Side-chain changes in a nanobody against an XRE-family helix-turn-helix domain

The target is the XRE-family HTH domain of a DNA-binding transcriptional regulator from Gammaproteobacteria.

Target sequence: MTAEQFKKARLVLGYDQKQMGAALGWAGDRQVSKLETGKGNITVQTALAVECLLRRVGDDVGWLSDEVDL

Starting nanobody, numbered sequentially along the chain: QVQLVESGGALVQPGGSLRLSCAASGFTLDPSAIRWYRQAPGKEREWVAGMLTELNPESYEDSVKGRFTISRDDARNTVYLQMNSLKPEDTAVYYCNVGHYYSYWGQGTQVTVSS

The predicted pose of the binder on its target:
Amino acid sequence: MTAEQFKKARLVLGYDQKQMGAALGWAGDRQVSKLETGKGNITVQTALAVECLLRRVGDDVGWLSDEVDL
Amino acid sequence: QVQLVESGGALVQPGGSLRLSCAASGFTLDPSAIRWYRQAPGKEREWVAGMLTELNPESYEDSVKGRFTISRDDARNTVYLQMNSLKPEDTAVYYCNVGHYYSYWGQGTQVTVSS
Repeated sequence: MTAEQFKKARLVLGYDQKQMGAALGWAGDRQVSKLETGKGNITVQTALAVECLLRRVGDDVGWLSDEVDL
Repeated sequence: QVQLVESGGALVQPGGSLRLSCAASGFTLDPSAIRWYRQAPGKEREWVAGMLTELNPESYEDSVKGRFTISRDDARNTVYLQMNSLKPEDTAVYYCNVGHYYSYWGQGTQVTVSS
């Protein structure tokens, strides 16, 4: 999962960075900001959690599986 | 009973314009997130546009930026998608999607862009 894909996921969900952080079990928006600007590593656990959130709103997540090896 | 009903899909020529509507019943759009998706034949549904409810920020898929505009009228409980400069590649069934944690889908409206 790329920083661009992570940001797109947040936009699709309709979250601000604080809401995205809360949805991922984080205290605030700092980690979300780091991941979206490429200043952190998107772990496999984080990528799976984001995919779960997208699937719950009915996104088919085809745009994640078409992305070449993170 | 919760329902979303899309309308306004038509056959148009390249360069034409359409306005899609999505009427919600059985619930209030505010404070829900609103989204438009589209599905071309033989393809997966793709996100096109979304709108956050509180700050009214819009977001768009790159291929539609500057051509499509998402909006809402909370008094009419309705979501809109204004589509300008339509291309054959925009041919799809367009779906409204509303919700934060769980969402509701409309039935879709067919848009065909062909000469």

All structures and binding changes here came from a computational model judging predicted interfaces, not from measurements.

The first design, p.Ser59Phe/p.Ser103Ile, was predicted to reduce affinity relative to the starting nanobody, which remained the parent (the best design so far). In the binder, Ser59 of CDR2 had rested against target Leu11, while Ser103 of CDR3 touched target Val57 and hydrogen-bonded to its backbone. With larger, nonpolar side chains at both positions, no reliable binding pose emerged. Crowding or a lost hydrogen bond could have been responsible, but the two changes could not be separated.

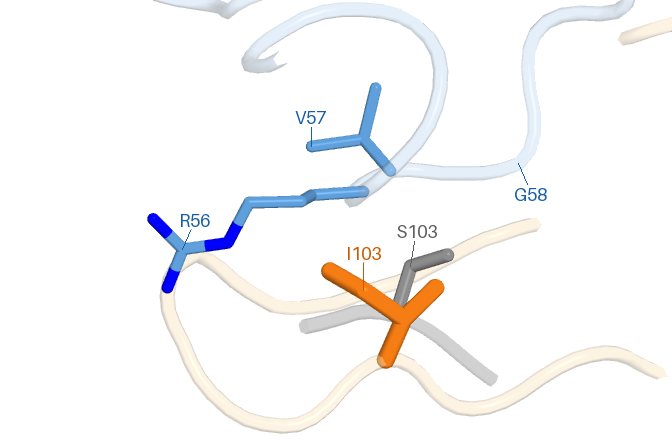
The p.Ser103Ile change near target Arg56, Val57 and Gly58, with the old side chain in gray, the new one in orange and target residues in blue. Only one of the repeated predictions is pictured each time, with dashes for its possible hydrogen bonds; some don't hold up in repeat predictions, and the text doesn't count them.

Carrying p.Ser59Arg alone, the modeled complex appeared far less stable than the parent. The binder could no longer be placed with confidence once a long, charged side chain replaced the serine beside target Leu11. That suggested a snug site with little tolerance for bulk, and Ser59 stayed.

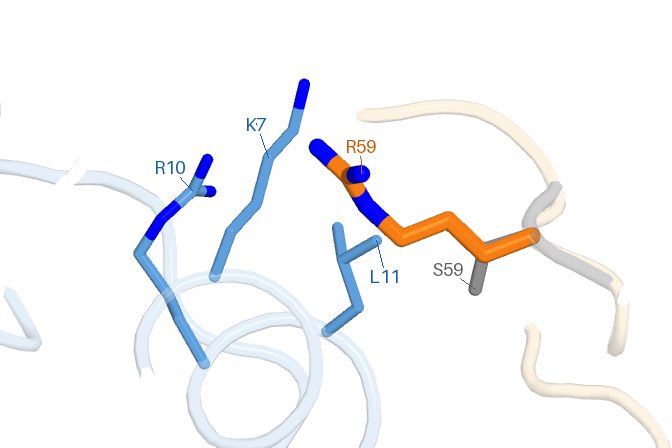
The p.Ser59Arg change, overlaid on the parent's pose, near target Lys7, Arg10 and Leu11.

For p.Arg35Lys/p.Leu52Ile, the predicted outcome was a large loss of affinity. Binder Arg35, in CDR1, had hydrogen-bonded to the backbone of target Val12 and Leu13 and lain against Leu13 and Val57. Binder Leu52, in CDR2, had touched target Gly14. The variant had no dependable pose and was dropped. Lysine keeps the charge but lacks arginine's broad, forked set of hydrogen-bond donors, a plausible cause, although the isoleucine may have contributed.

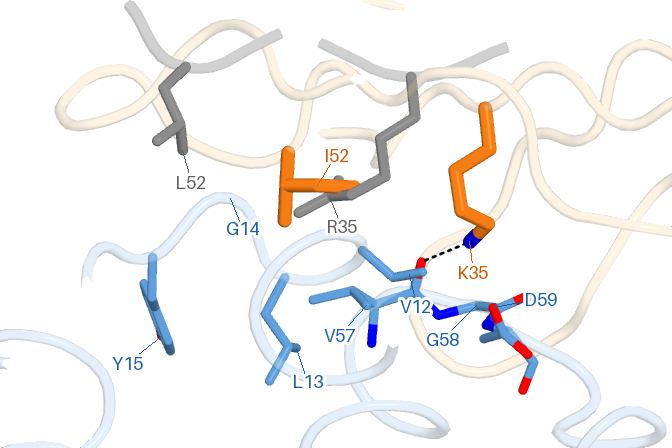
The p.Arg35Lys and p.Leu52Ile changes near target Val12, Leu13, Gly14 and Val57.

The p.Arg35Val/p.Ser103Trp design was classed as strongly affinity-reducing in the prediction. Valine cannot make the arginine's side-chain hydrogen bonds, and tryptophan put a large ring where a small serine had met target Val57. Either might explain why no convincing complex formed, and neither was kept.

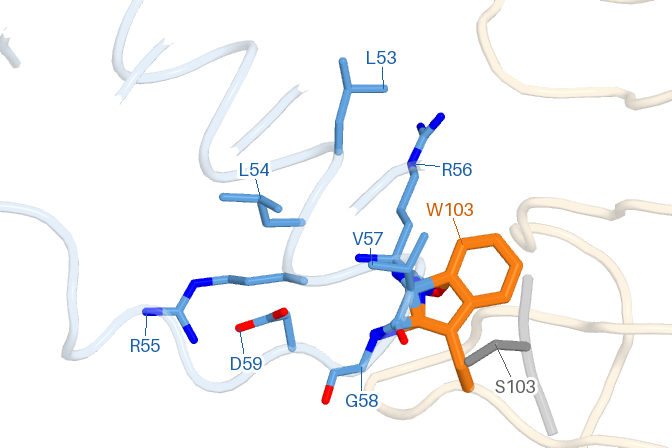
The p.Ser103Trp change near target Arg56, Val57 and Gly58.

Think of p.Leu52Asn as a predicted upgrade to binding. Where leucine had only leaned on target Gly14, asparagine hydrogen-bonded to its backbone. Glycine has no side chain to shield its peptide groups, so a polar amide probably suited it better. That apparently outweighed the loss of packing between binder Tyr101 and target Arg56, and this design became the parent.

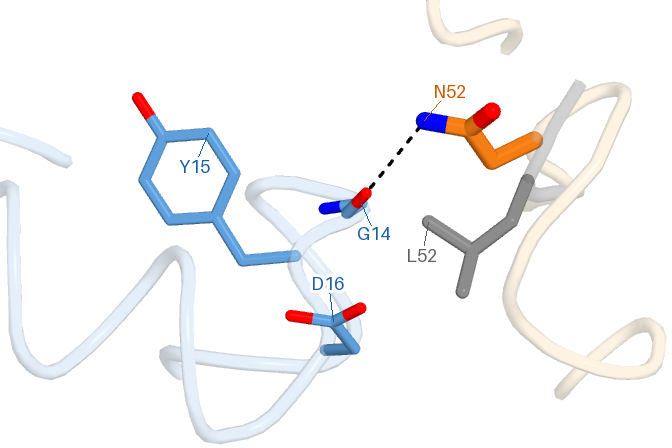
The p.Leu52Asn change near target Gly14, Tyr15 and Asp16.

When p.Ser59Lys was modeled, the complex was heavily destabilized. Serine's contact with target Leu11 gave way to an uncertain pose, as it had with arginine. A long, positively charged side chain again seemed a poor match for this close approach to a leucine, and the change was discarded.

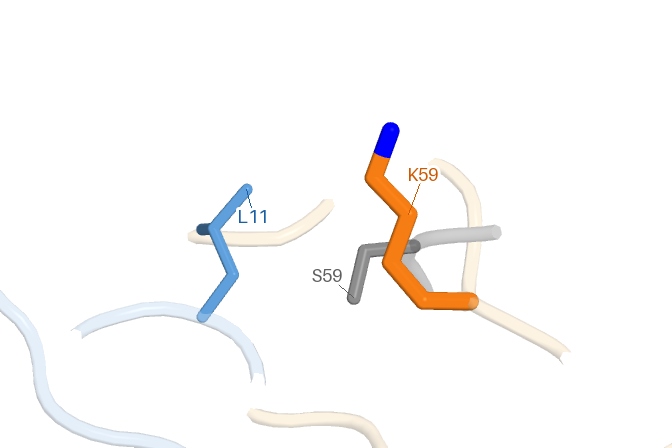
The p.Ser59Lys change beside target Leu11.

For the binder in complex with the target, p.Arg35Trp was predicted to reduce affinity sharply. The model found no trustworthy pose, and this time the substitution at position 35 stood alone. Target Val12 and Leu13 lie at the end of a helix, where backbone carbonyls are often free to accept hydrogen bonds. Arginine can serve several at once, which a rigid indole with a single donor presumably could not. Arg35 was retained.

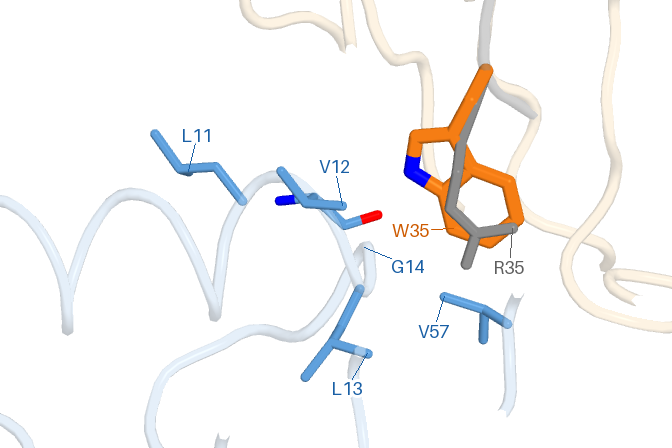
The p.Arg35Trp change, overlaid on the parent's pose, near target Val12, Leu13 and Val57.

With p.Asn97Lys/p.Ser103Gly, the predicted complex looked much less stable than the parent. Both original CDR3 residues had hydrogen-bonded to the backbone of target Val57. Glycine removed one bonding group, and lysine replaced the other with a longer, charged one. Disturbing both probably explained the lack of a settled pose, and the pair was dropped.

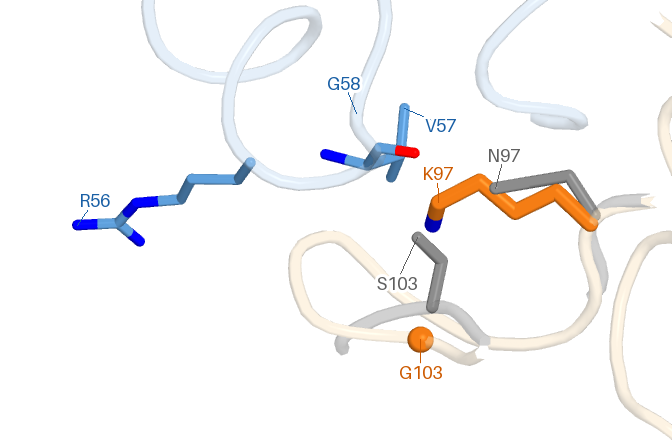
The p.Ser103Gly and p.Asn97Lys changes, overlaid on the parent's pose, near target Arg56, Val57 and Gly58.

For p.Tyr101Thr, the prediction was essentially no change in affinity. This CDR3 tyrosine had only grazed target Arg56 in the parent, and threonine just brushed Arg56 and Val57. The ring seemed to contribute little at this stage, but removing it brought no gain, so the parent stood.

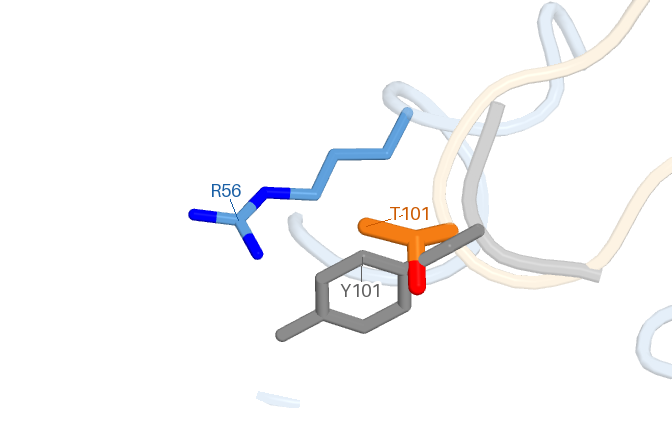
The p.Tyr101Thr change beside target Arg56.

The model classed p.Ala33Val as affinity-enhancing. In CDR1, alanine had scarcely reached target Leu13 and Gly14, whereas valine sat firmly against Gly14. Its extra methyl groups likely filled a small gap. Binder Tyr102 also gained packing against target Arg56, and Val33 was carried forward with Asn52.

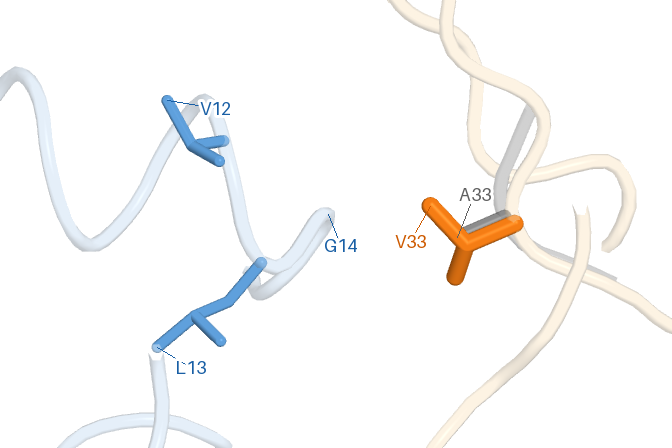
The p.Ala33Val change near target Val12, Leu13 and Gly14.

The p.Ser59Phe/p.Asn97Asp/p.Tyr102Lys design amounted to a major predicted downgrade. It altered the binder's contacts with target Leu11, Val57 and Arg56, respectively, and yielded no reliable pose. Phenylalanine added bulk, aspartate lacked asparagine's hydrogen-bond donor, and lysine brought a positive charge toward an arginine. Any of these could have mattered, and none was kept.

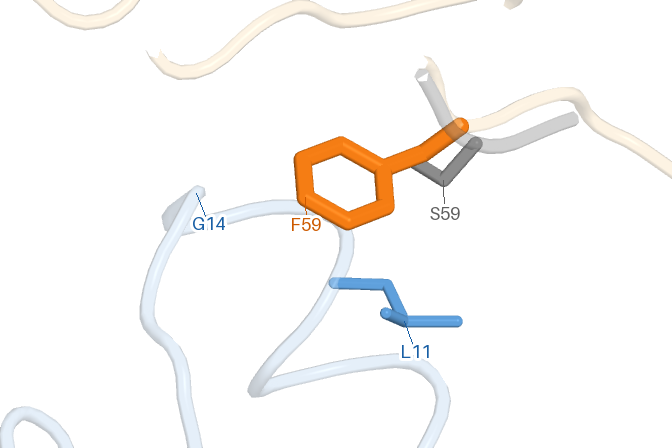
The p.Ser59Phe change near target Leu11 and Gly14.

When p.His100Tyr/p.Tyr101Glu/p.Tyr102Gly was modeled, the complex was destabilized. Binder His100 and Tyr101 had touched the target only lightly, and their replacements made no consistent contact. Gly102 hardly reached target Arg56, against which the tyrosine had packed. The glutamate found no salt bridge to compensate, so CDR3 seemed simply to lose contact, and the parent stayed.

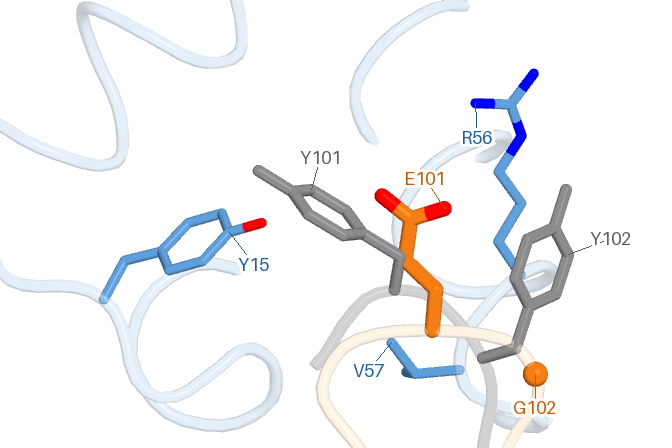
The p.Tyr101Glu and p.Tyr102Gly changes near target Tyr15, Arg56 and Val57.

The p.Arg35Phe/p.Leu55Thr/p.Tyr102Arg variant was predicted to be strongly affinity-reducing. Phenylalanine could not supply the hydrogen bonds to target Val12 and Leu13. The other changes replaced a CDR2 leucine lying against target Asp16 and a tyrosine lying against target Arg56. The unresolved pose fitted the earlier Arg35 results, so this rejected design said little about positions 55 and 102.

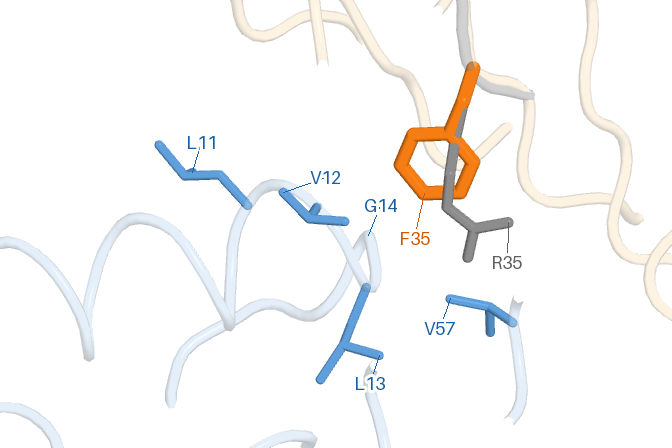
The p.Arg35Phe change, overlaid on the parent's pose, near target Val12, Leu13 and Val57.

Carrying p.Leu29Ile/p.Ile34Met/p.Pro57Phe, the modeled complex appeared more stable than the parent. Binder positions 29 and 34, in CDR1, made no lasting target contact before or after. In CDR2, Pro57 had made none either, but Phe57 spread across target Leu11, Gly14 and Tyr15, and binder Ser59 gained a hydrogen bond to the Leu11 backbone. In exchange, binder Leu55 and Tyr102 lost their packing and Ser103 lost its hydrogen bond. An aromatic ring covering a largely nonpolar patch was the likeliest source of the gain, though it was not tested alone. All three changes entered the parent.

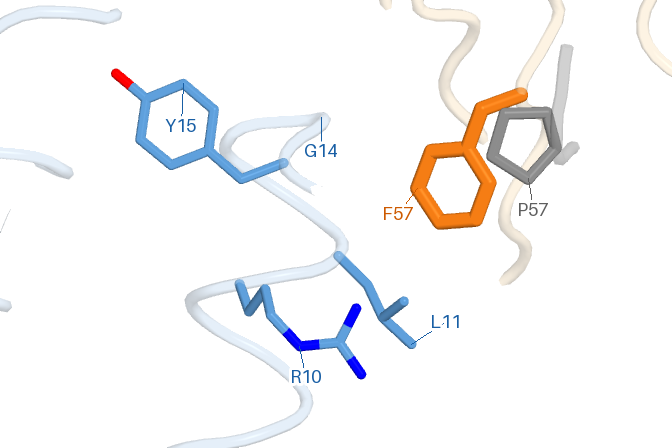
The p.Pro57Phe change near target Arg10, Leu11, Gly14 and Tyr15.

For p.Val33Ile/p.Phe57Asp/p.Ser59Glu, the predicted outcome was a loss of affinity. Binder Ile33 packed against target Leu13, Gly14 and Tyr15, which was more than valine managed in this parent, and binder Leu55 returned to target Asp16. However, Asp57 gave up the ring's contacts, and Glu59 still touched target Leu11 but lost the backbone hydrogen bond. Those losses probably outweighed the gains, and all three changes were set aside.

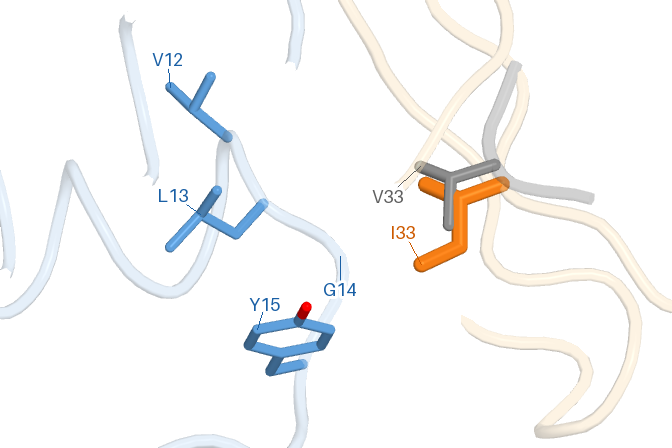
The p.Val33Ile change near target Val12, Leu13, Gly14 and Tyr15.

The prediction put p.Leu55Ala in the affinity-reducing class. Leucine had only skimmed target Asp16 and Gln19, while alanine settled against Asp16. Binder Tyr102 and Ser103 recovered their earlier interactions, but Ser59 lost its hydrogen bond to target Leu11. These mixed contacts did not clearly explain the result, and the parent was unchanged.

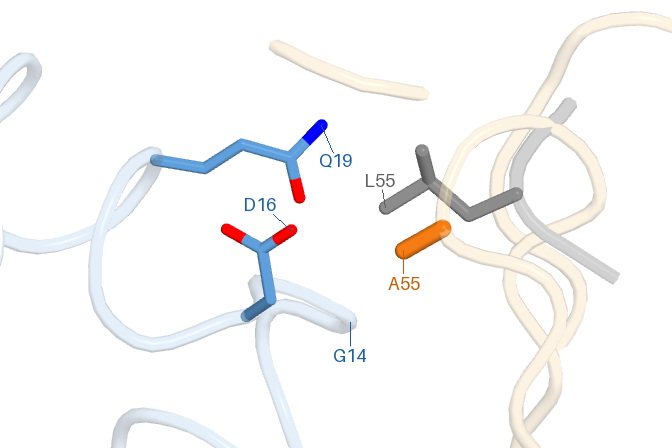
The p.Leu55Ala change near target Gly14, Asp16 and Gln19.

Think of p.Leu55Asn/p.Gly99Glu as a step up in predicted binding. Binder Asn55 hydrogen-bonded to target Asp16 and Gln19, polar partners that neither leucine nor alanine could engage with its side chain in that way. In CDR3, Glu99 packed against target Val57, which glycine had hardly reached. Binder Phe57 also extended its contact to target Asp16, while Tyr101 lost packing with target Arg56. Both changes were kept, and their shares of the gain remained unknown.

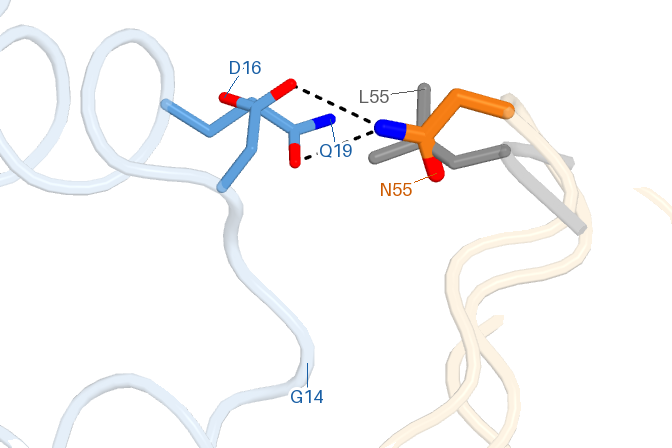
The p.Leu55Asn change near target Gly14, Asp16 and Gln19.

When p.Asn97Gln/p.Ser103Asp was modeled, the complex was greatly destabilized. Binder Asn97 had bonded to the backbone of target Val57, with Ser103 packed against the same residue. Glutamine's extra length may have misplaced the amide, or aspartate's charge may have been unwelcome beside valine. No credible pose was available to distinguish these explanations, and both changes were dropped.

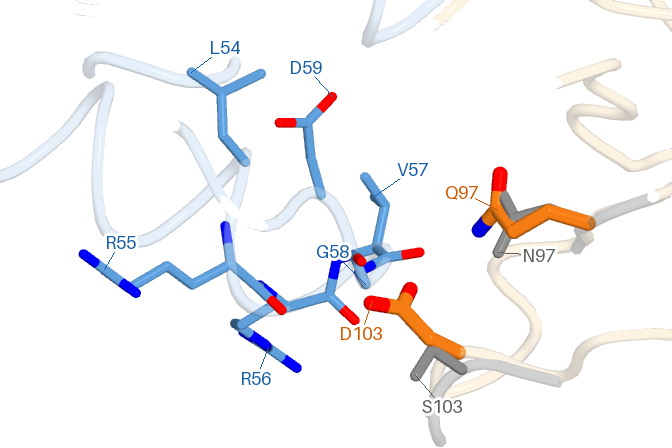
The p.Ser103Asp and p.Asn97Gln changes, overlaid on the parent's pose, near target Arg56, Val57 and Gly58.

The p.Arg35Gly variant was predicted to reduce affinity severely. Removing the side chain took away its bonds to target Val12 and Leu13 and its packing on target Val57, leaving the pose undetermined. Since glycine adds no bulk, this pointed to the arginine's own interactions as what mattered, and Arg35 stayed.

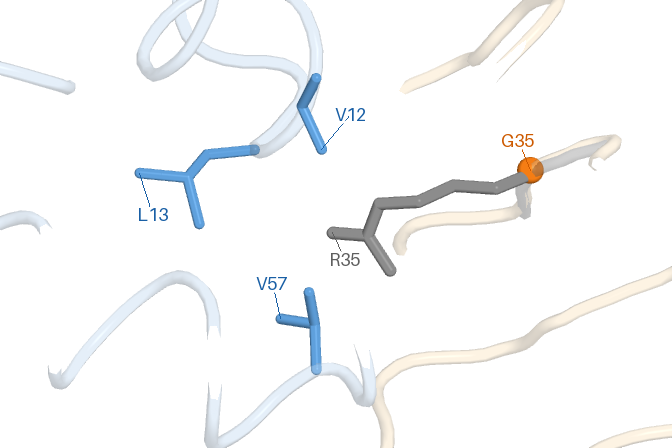
The p.Arg35Gly change, overlaid on the parent's pose, near target Val12, Leu13 and Val57.

The best design overall was p.Leu29Ile/p.Ala33Val/p.Ile34Met/p.Leu52Asn/p.Leu55Asn/p.Pro57Phe/p.Gly99Glu. It was predicted to bind far better than the starting nanobody, with a confidently modeled interface.

Final sequence: QVQLVESGGALVQPGGSLRLSCAASGFTIDPSVMRWYRQAPGKEREWVAGMNTENNFESYEDSVKGRFTISRDDARNTVYLQMNSLKPEDTAVYYCNVEHYYSYWGQGTQVTVSS

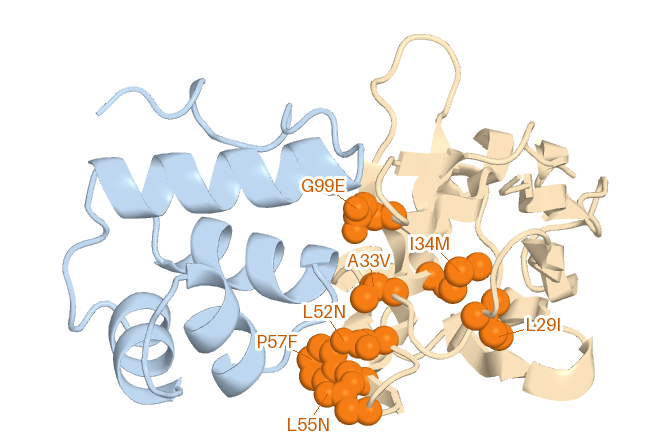
The whole final complex, with the target in pale blue, the binder in pale orange and side chains that differ from the start as orange spheres.

Taken together, the predictions favored a binder that gripped two exposed stretches of target backbone, Leu11 to Gly14 and the area around Val57. Binder Arg35 bridged them, and every design that replaced it fared far worse. In CDR2, the preference was for asparagine at 52 against target Gly14 and a small serine at 59 against target Leu11. With less certainty, because they arrived with other changes, it extended to an aromatic ring at 57 over target Leu11, Gly14 and Tyr15, and to asparagine at 55 facing target Asp16 and Gln19. Valine was favored over alanine at binder position 33.

Around target Val57, the favored binder had Asn97 bonding to the backbone and Glu99 and Ser103 packing alongside, though none was varied alone. Framework Tyr37, Trp47 and Trp105, never changed, completed the interface at target Asp59, Leu11 and Val12, and Gly58, respectively. The predictions argued against replacing Arg35, putting long or bulky side chains at 59, disturbing Asn97 and Ser103 together, or trimming position 55 to alanine.